The target is a NUDIX hydrolase from Criibacterium bergeronii.

Target sequence: MTTEDYKNETMEPVISEKKIYTGKYISLKVQTVEKSSGYTQREIITHPGTLCLILLTDENKLVMNRIYRKAAETFSLEVLSRQVRASESYFDTIINEAQKNLGYEVIDLTPIYNNYASINYSTEKVYTFIAKGKKIKDVVAPFDVQILEVGLDELLDDKYSREIIDSKTVLAINYLKSNKDNF

Starting nanobody, numbered sequentially along its chain: EVQLVESGGGLVQPGGSLRLSCAASGRTDDVISMGWYRQAPGKGRELVAGINRDSDLTGYADSVKGRFTISRDNAKNTLYLQMNSLRPEDTAVYYCAFFLADDDGDEDFYDVYWGQGTLVTVSS

All structures and binding effects described here are computed, not measured.

## Variant 1: Asp30, Gly50 and Phe99

With the binder mutations Asp30→Lys, Gly50→Asn and Phe99→Gly, predicted affinity decreases sharply, and the complex cannot be modelled reliably. Lys30 puts a positive charge where Asp30 paired with target Lys24, and Gly99 removes a ring that lay against target Val140, Ala141 and Pro142. Asn50 adds bulk near target Phe143. Any of these could contribute, and the starting sequence remains the working design.

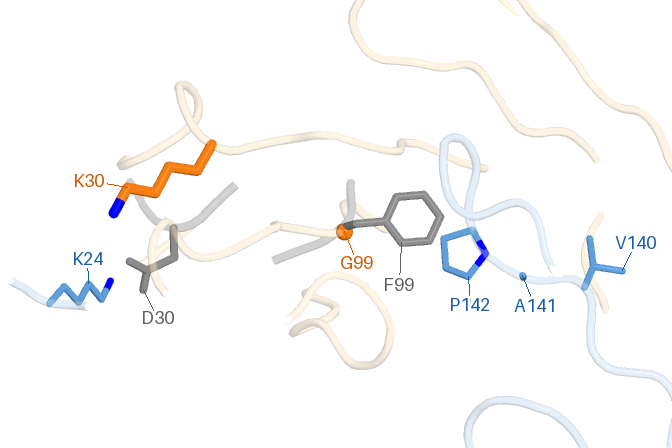
Phe99→Gly and Asp30→Lys with target Lys24, Val140, Ala141 and Pro142, showing old side chains in gray, new ones in orange and target residues in blue. Dashes in these pictures mark polar contacts in a single prediction; the description keeps to bonds found in a majority of the models.

## Variant 2: Asp104

Asp104→Tyr in CDR3 leaves predicted affinity essentially unchanged. Tyrosine gives up the salt bridge to target Arg85 but rests against that residue and Tyr25. Meanwhile, binder Asp106 loses touch with target Gln83, and binder Glu107 with target Tyr25. Gains and losses appear to cancel, and the mutation is not kept.

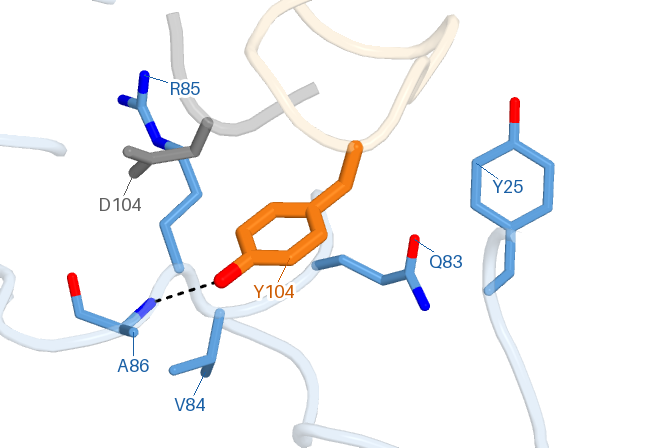
Asp104→Tyr near target Tyr25, Gln83 and Arg85, with the old binder laid onto the new pose.

## Variant 3: Asn52, Leu57 and Asp106

Combining Asn52→Asp, Leu57→Pro and Asp106→Glu brings a large decrease in predicted affinity. In the working design, Asn52 and Leu57 of CDR2 both contact target Phe143, while Asp106 touches target Gln83. A charge beside the aromatic ring or a proline constraining CDR2 might be disruptive, but no dependable binding pose emerges to check this. All three are discarded.

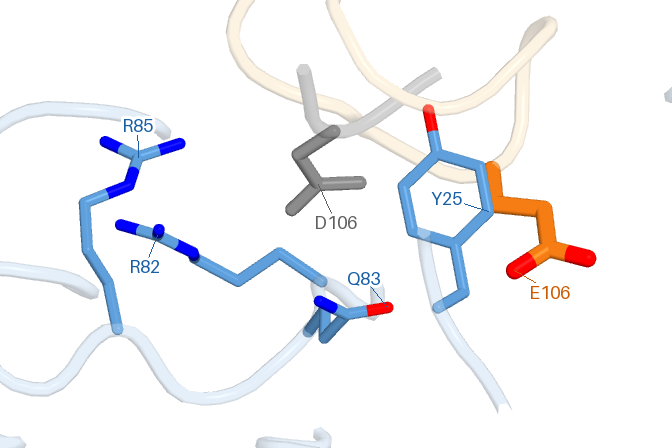
Asp106→Glu near target Arg82, Gln83 and Arg85, with the variant laid onto the earlier design's pose.

## Variant 4: Ile51

After Ile51→Val in CDR2, predicted affinity holds steady. Either side chain only grazes target Phe143, so losing a methyl group probably matters little. A salt bridge appears between binder Asp102 and target Lys100 without evident benefit, and Ile51 stays.

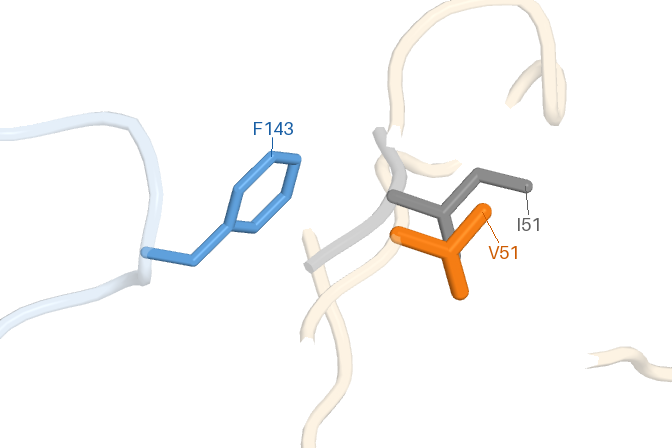
Ile51→Val with target Phe143.

## Variant 5: Tyr110

Tyr110→Trp in CDR3 increases predicted affinity. Tryptophan preserves the backbone hydrogen bond to target Asn101 and the contacts with Asn101 and Pro142. Its larger ring also reaches target Ala141 and Val145 and hydrogen-bonds to the backbone of Val140. The indole seems well suited here, covering nonpolar surface while offering an NH to a backbone carbonyl. This variant becomes the working design.

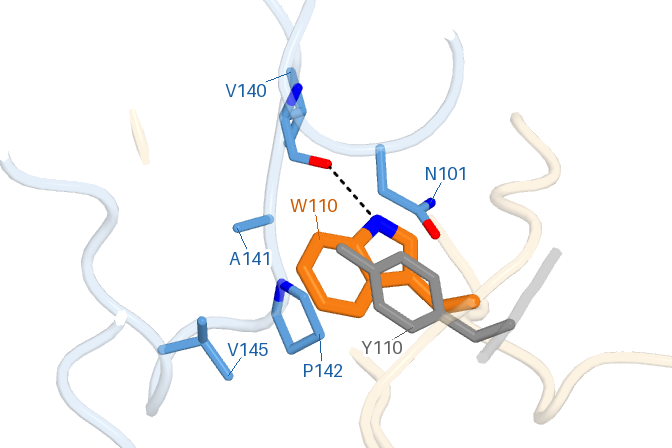
Tyr110→Trp among target Asn101, Val140, Ala141, Pro142 and Val145.

## Variant 6: Phe99

Predicted affinity decreases with Phe99→Ser. Phenylalanine spans target Val140, Ala141 and Pro142, whereas serine reaches only Pro142. A small polar side chain likely leaves this hydrophobic stretch poorly covered, and Phe99 is retained.

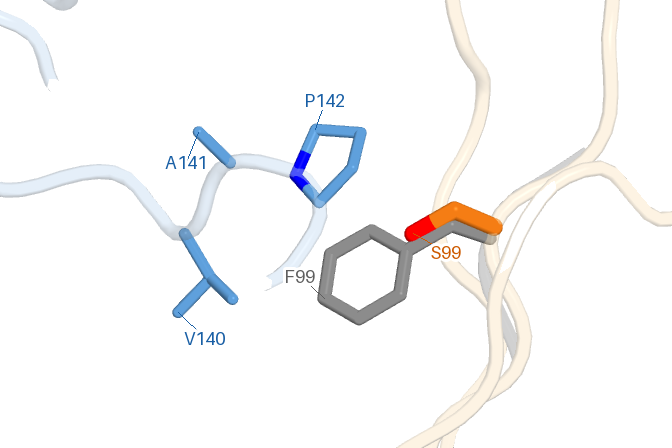
Phe99→Ser beside target Val140, Ala141 and Pro142.

## Variant 7: Phe99, Gly105 and Phe109

Together, Phe99→Pro, Gly105→Thr and Phe109→Tyr decrease predicted affinity steeply, leaving the binder without a credible placement. The ring at 99 is lost again, and threonine restricts the backbone where Gly105 hydrogen-bonded to target Tyr25. Tyr109 adds a hydroxyl to a ring that sat among target Ser81, Arg82, Glu97 and Asn101. The effects cannot be separated, and none of the mutations is kept.

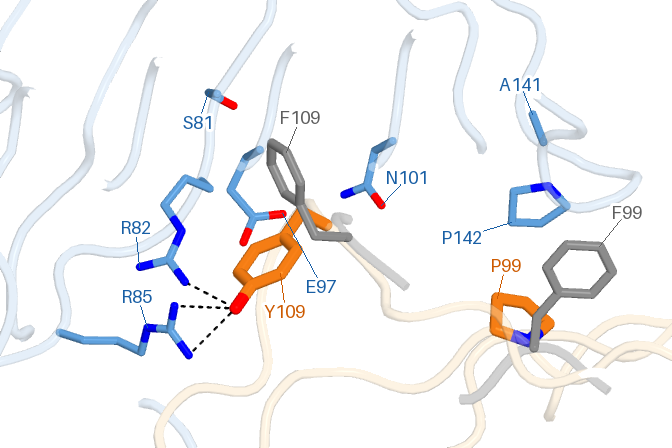
Phe109→Tyr and Phe99→Pro with target Ser81, Arg82, Glu97, Asn101, Ala141 and Pro142.

## Variant 8: Gly50, Gly59 and Asp106

For Gly50→Asn, Gly59→Tyr and Asp106→Glu, predicted affinity decreases greatly. Both glycines lie at the fringe of target Phe143, where large side chains might crowd the ring. In the working design, Asp106 forms a salt bridge with target Arg82 and a hydrogen bond to the backbone of Gln83, which a longer acid might not preserve. The modelled pose is too uncertain to settle the cause, and the variant is dropped.

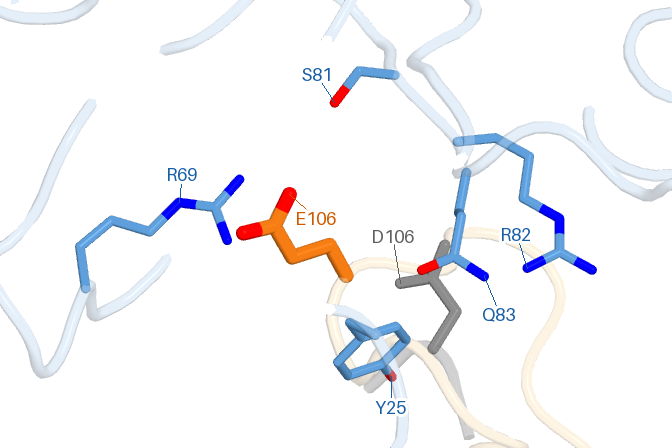
Asp106→Glu near target Arg82 and Gln83, with the variant laid onto the earlier design's pose.

## Variant 9: Gly105

Gly105→Ser in CDR3 decreases predicted affinity. The backbone hydrogen bond to target Tyr25 disappears, and serine merely brushes Tyr25 and Gln83. Neighboring binder Asp104 also loses its salt bridges to target Arg82 and Arg85. Glycine, which stays, may permit a loop shape that residues with side chains disfavor.

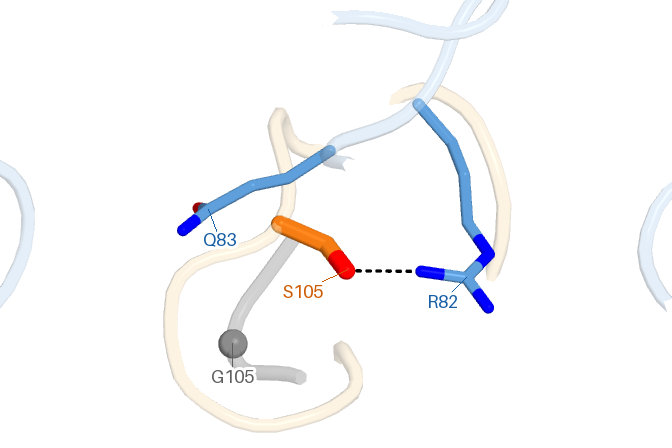
Gly105→Ser near target Arg82 and Gln83, with the old binder laid onto the new pose.

## Variant 10: Ser55, Asp103 and Phe109

With Ser55→Gly, Asp103→Glu and Phe109→Ser, predicted affinity increases. Positions 55 and 103 make no lasting target contact before or after. At 109, a ring pressed against largely polar residues gives way to a serine that hydrogen-bonds to target Arg82, Glu97, Lys100 and Asn101. Elsewhere, binder Ser33 meets target Phe143 and binder Asp56 pairs with target Lys70, though binder Glu107 loses its hydrogen bond to target Tyr25. Serine's polar fit is a plausible explanation, but it is not tested alone. All three mutations enter the working design.

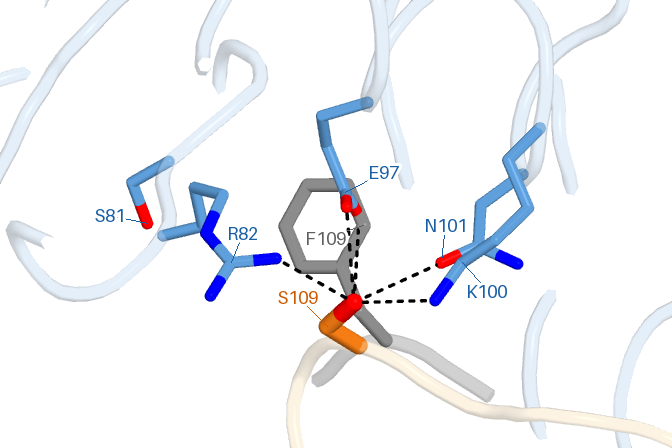
Phe109→Ser among target Ser81, Arg82, Glu97, Lys100 and Asn101.

## Variant 11: Ile51

Ile51→Pro causes a large decrease in predicted affinity. Position 51 itself still only skims target Phe143, but binder Asn52 loses its contact with that ring, and framework Tyr37 loses its hydrogen bond to the backbone of target Ala141. Since valine was tolerated, proline probably distorts the strand that positions CDR2. The mutation is rejected.

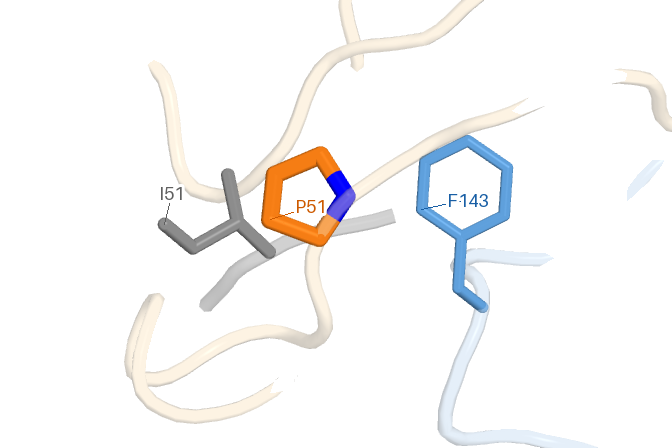
Ile51→Pro with target Phe143.

## Variant 12: Phe99

When Phe99→Val is introduced, predicted affinity decreases. Like serine, valine touches target Pro142 but misses Val140 and Ala141. Binder Ile32 and Ser33 gain contact with Pro142, while framework Tyr37 loses its hydrogen bond to target Ala141 and framework Leu47 parts from target Phe143. The position seems to need reach as well as hydrophobicity, so phenylalanine remains.

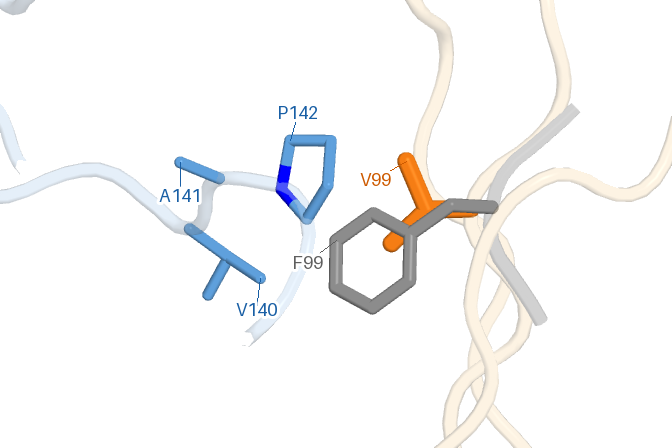
Phe99→Val beside target Val140, Ala141 and Pro142.

## Variant 13: Asp104

Asp104→Tyr, now made on the current working design, increases predicted affinity. Salt bridges to target Arg82 and Arg85 are exchanged for a ring lying against Arg85 and a hydrogen bond to Ser87. Binder Asp108 and Ser109 gain contacts with target Arg82, although binder Asp30, Asp56 and Asp102 each lose a salt bridge. The same mutation was neutral in variant 2, so its value appears to depend on the surrounding loop. This time it is carried forward.

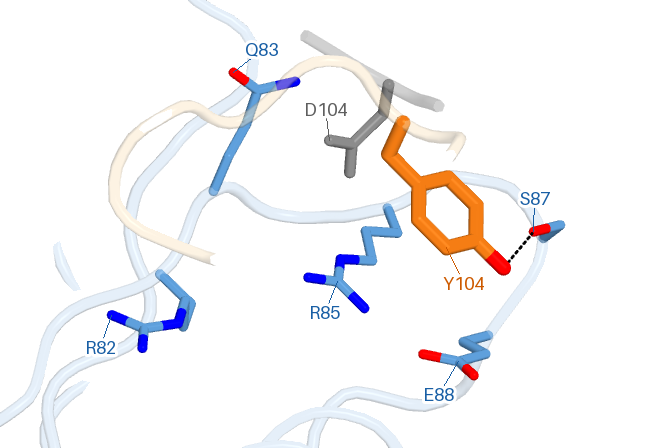
Asp104→Tyr near target Arg82, Arg85 and Ser87.

## Variant 14: Ser109

Predicted affinity decreases sharply with Ser109→Asn. Serine hydrogen-bonds to target Glu97, Lys100 and Asn101, and of these bonds asparagine keeps only the one to Glu97. Adjacent binder Trp110 also loses its hydrogen bond to target Val140. Phenylalanine was accommodated here earlier, so the problem may be the amide's geometry more than its size. Ser109 is retained.

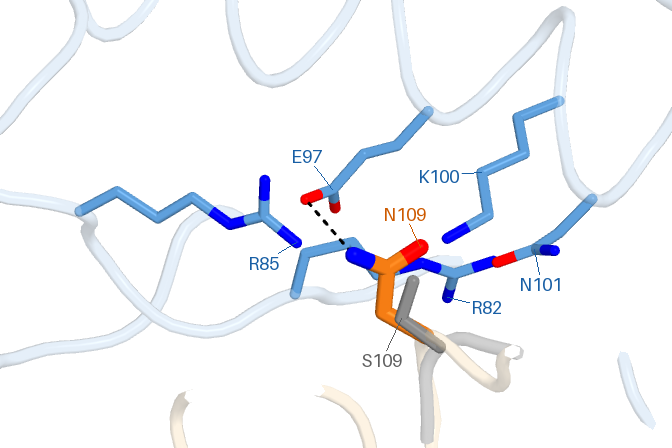
Ser109→Asn among target Arg82, Glu97, Lys100 and Asn101.

## Variant 15: Glu107

Glu107→Val in CDR3 decreases predicted affinity. In the working design, glutamate forms a salt bridge with target Lys24 and a backbone hydrogen bond to Tyr25. Valine makes neither and only grazes target Arg69. Binder Ser109 and Trp110 also lose hydrogen bonds to target Lys100 and Val140, respectively, which new bonds elsewhere apparently fail to offset. The acid may help anchor the loop, and it stays.

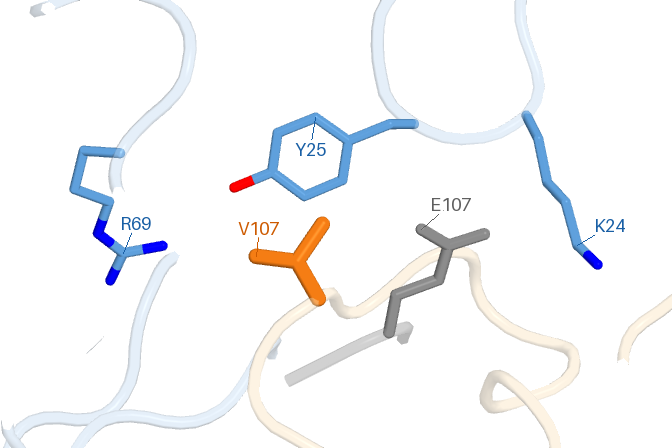
Glu107→Val near target Lys24, Tyr25 and Arg69.

## Variant 16: Gly59

Gly59→Ser in CDR2 makes no appreciable difference to predicted affinity. Serine makes fuller contact with target Phe143 than glycine does, and CDR3 gains hydrogen bonds to target Gln83 and Arg85. However, framework Tyr37 loses its bond to target Ala141. The changes seem to balance, and the mutation is not adopted.

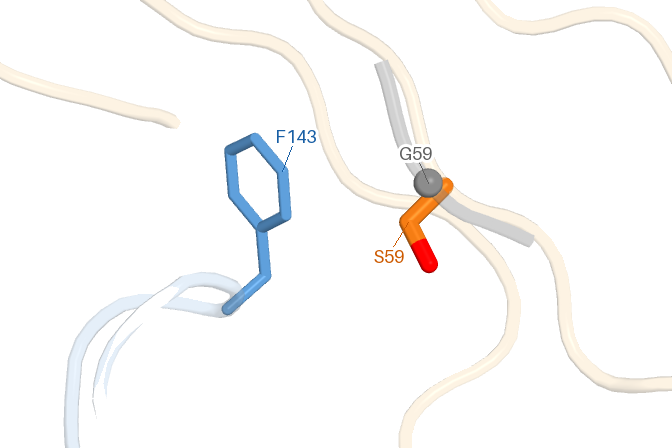
Gly59→Ser beside target Phe143.

## Variant 17: Leu57

With Leu57→His, predicted affinity stays about level. Histidine lies against target Phe143 as leucine does, suggesting that either a ring or an aliphatic side chain can serve here. The working design keeps Leu57.

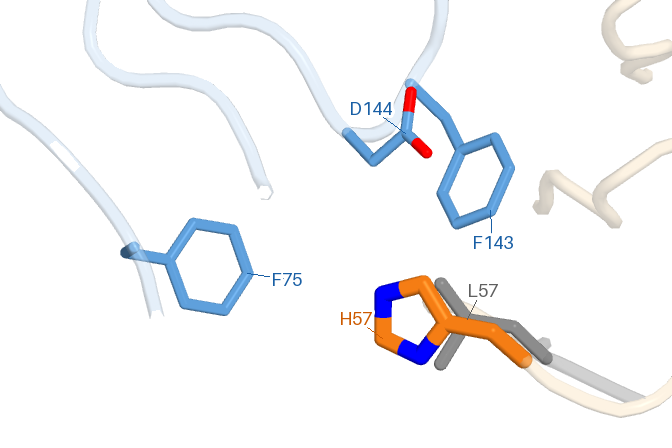
Leu57→His near target Phe75, Phe143 and Asp144.

## Final design

The best design overall is variant 13, which carries Ser55→Gly, Asp103→Glu, Asp104→Tyr, Phe109→Ser and Tyr110→Trp. Its predicted affinity is far higher than that of the starting nanobody, and its interface is modelled with confidence.

Final sequence: EVQLVESGGGLVQPGGSLRLSCAASGRTDDVISMGWYRQAPGKGRELVAGINRDGDLTGYADSVKGRFTISRDNAKNTLYLQMNSLRPEDTAVYYCAFFLADEYGDEDSWDVYWGQGTLVTVSS

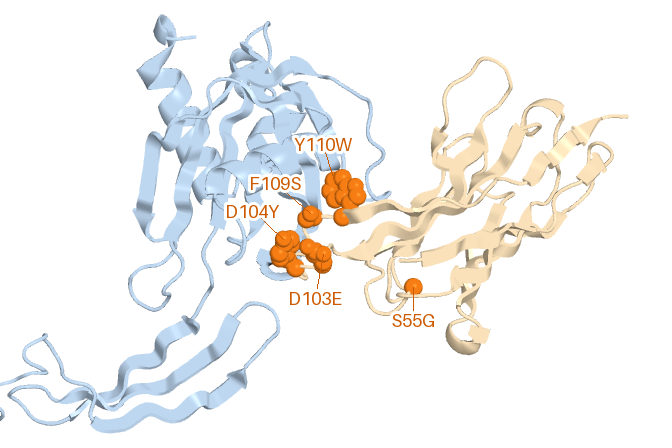
The whole final complex, with the target in pale blue, the binder in pale orange and the side chains that differ from the start as orange spheres.

## What the predictions favor

Along the target loop from Val140 to Val145, the predictions favor large aromatic side chains: phenylalanine at binder position 99 and tryptophan at 110. Framework Tyr37 and Trp114 add cover over target Val140, while binder Ser33, Leu47, Asn52 and Leu57 surround target Phe143.

The rest of CDR3 meets a polar, mostly basic surface. Binder Asp102, Glu107, Asp108 and Asp111 pair with target Arg85, Lys24, Arg69 and Lys100, respectively, though only Glu107 is tested by mutation. Serine suits binder position 109, where it bonds to target Glu97, Lys100 and Asn101. With that loop in place, tyrosine is preferred at 104, against target Arg85 and Ser87, and glycine at 105 preserves the backbone bond to target Tyr25.

In the binder, the predictions argue against a smaller residue at 99, serine at 105, valine at 107, asparagine at 109 and proline at 51. Mild changes around target Phe143 are tolerated but bring no predicted gain.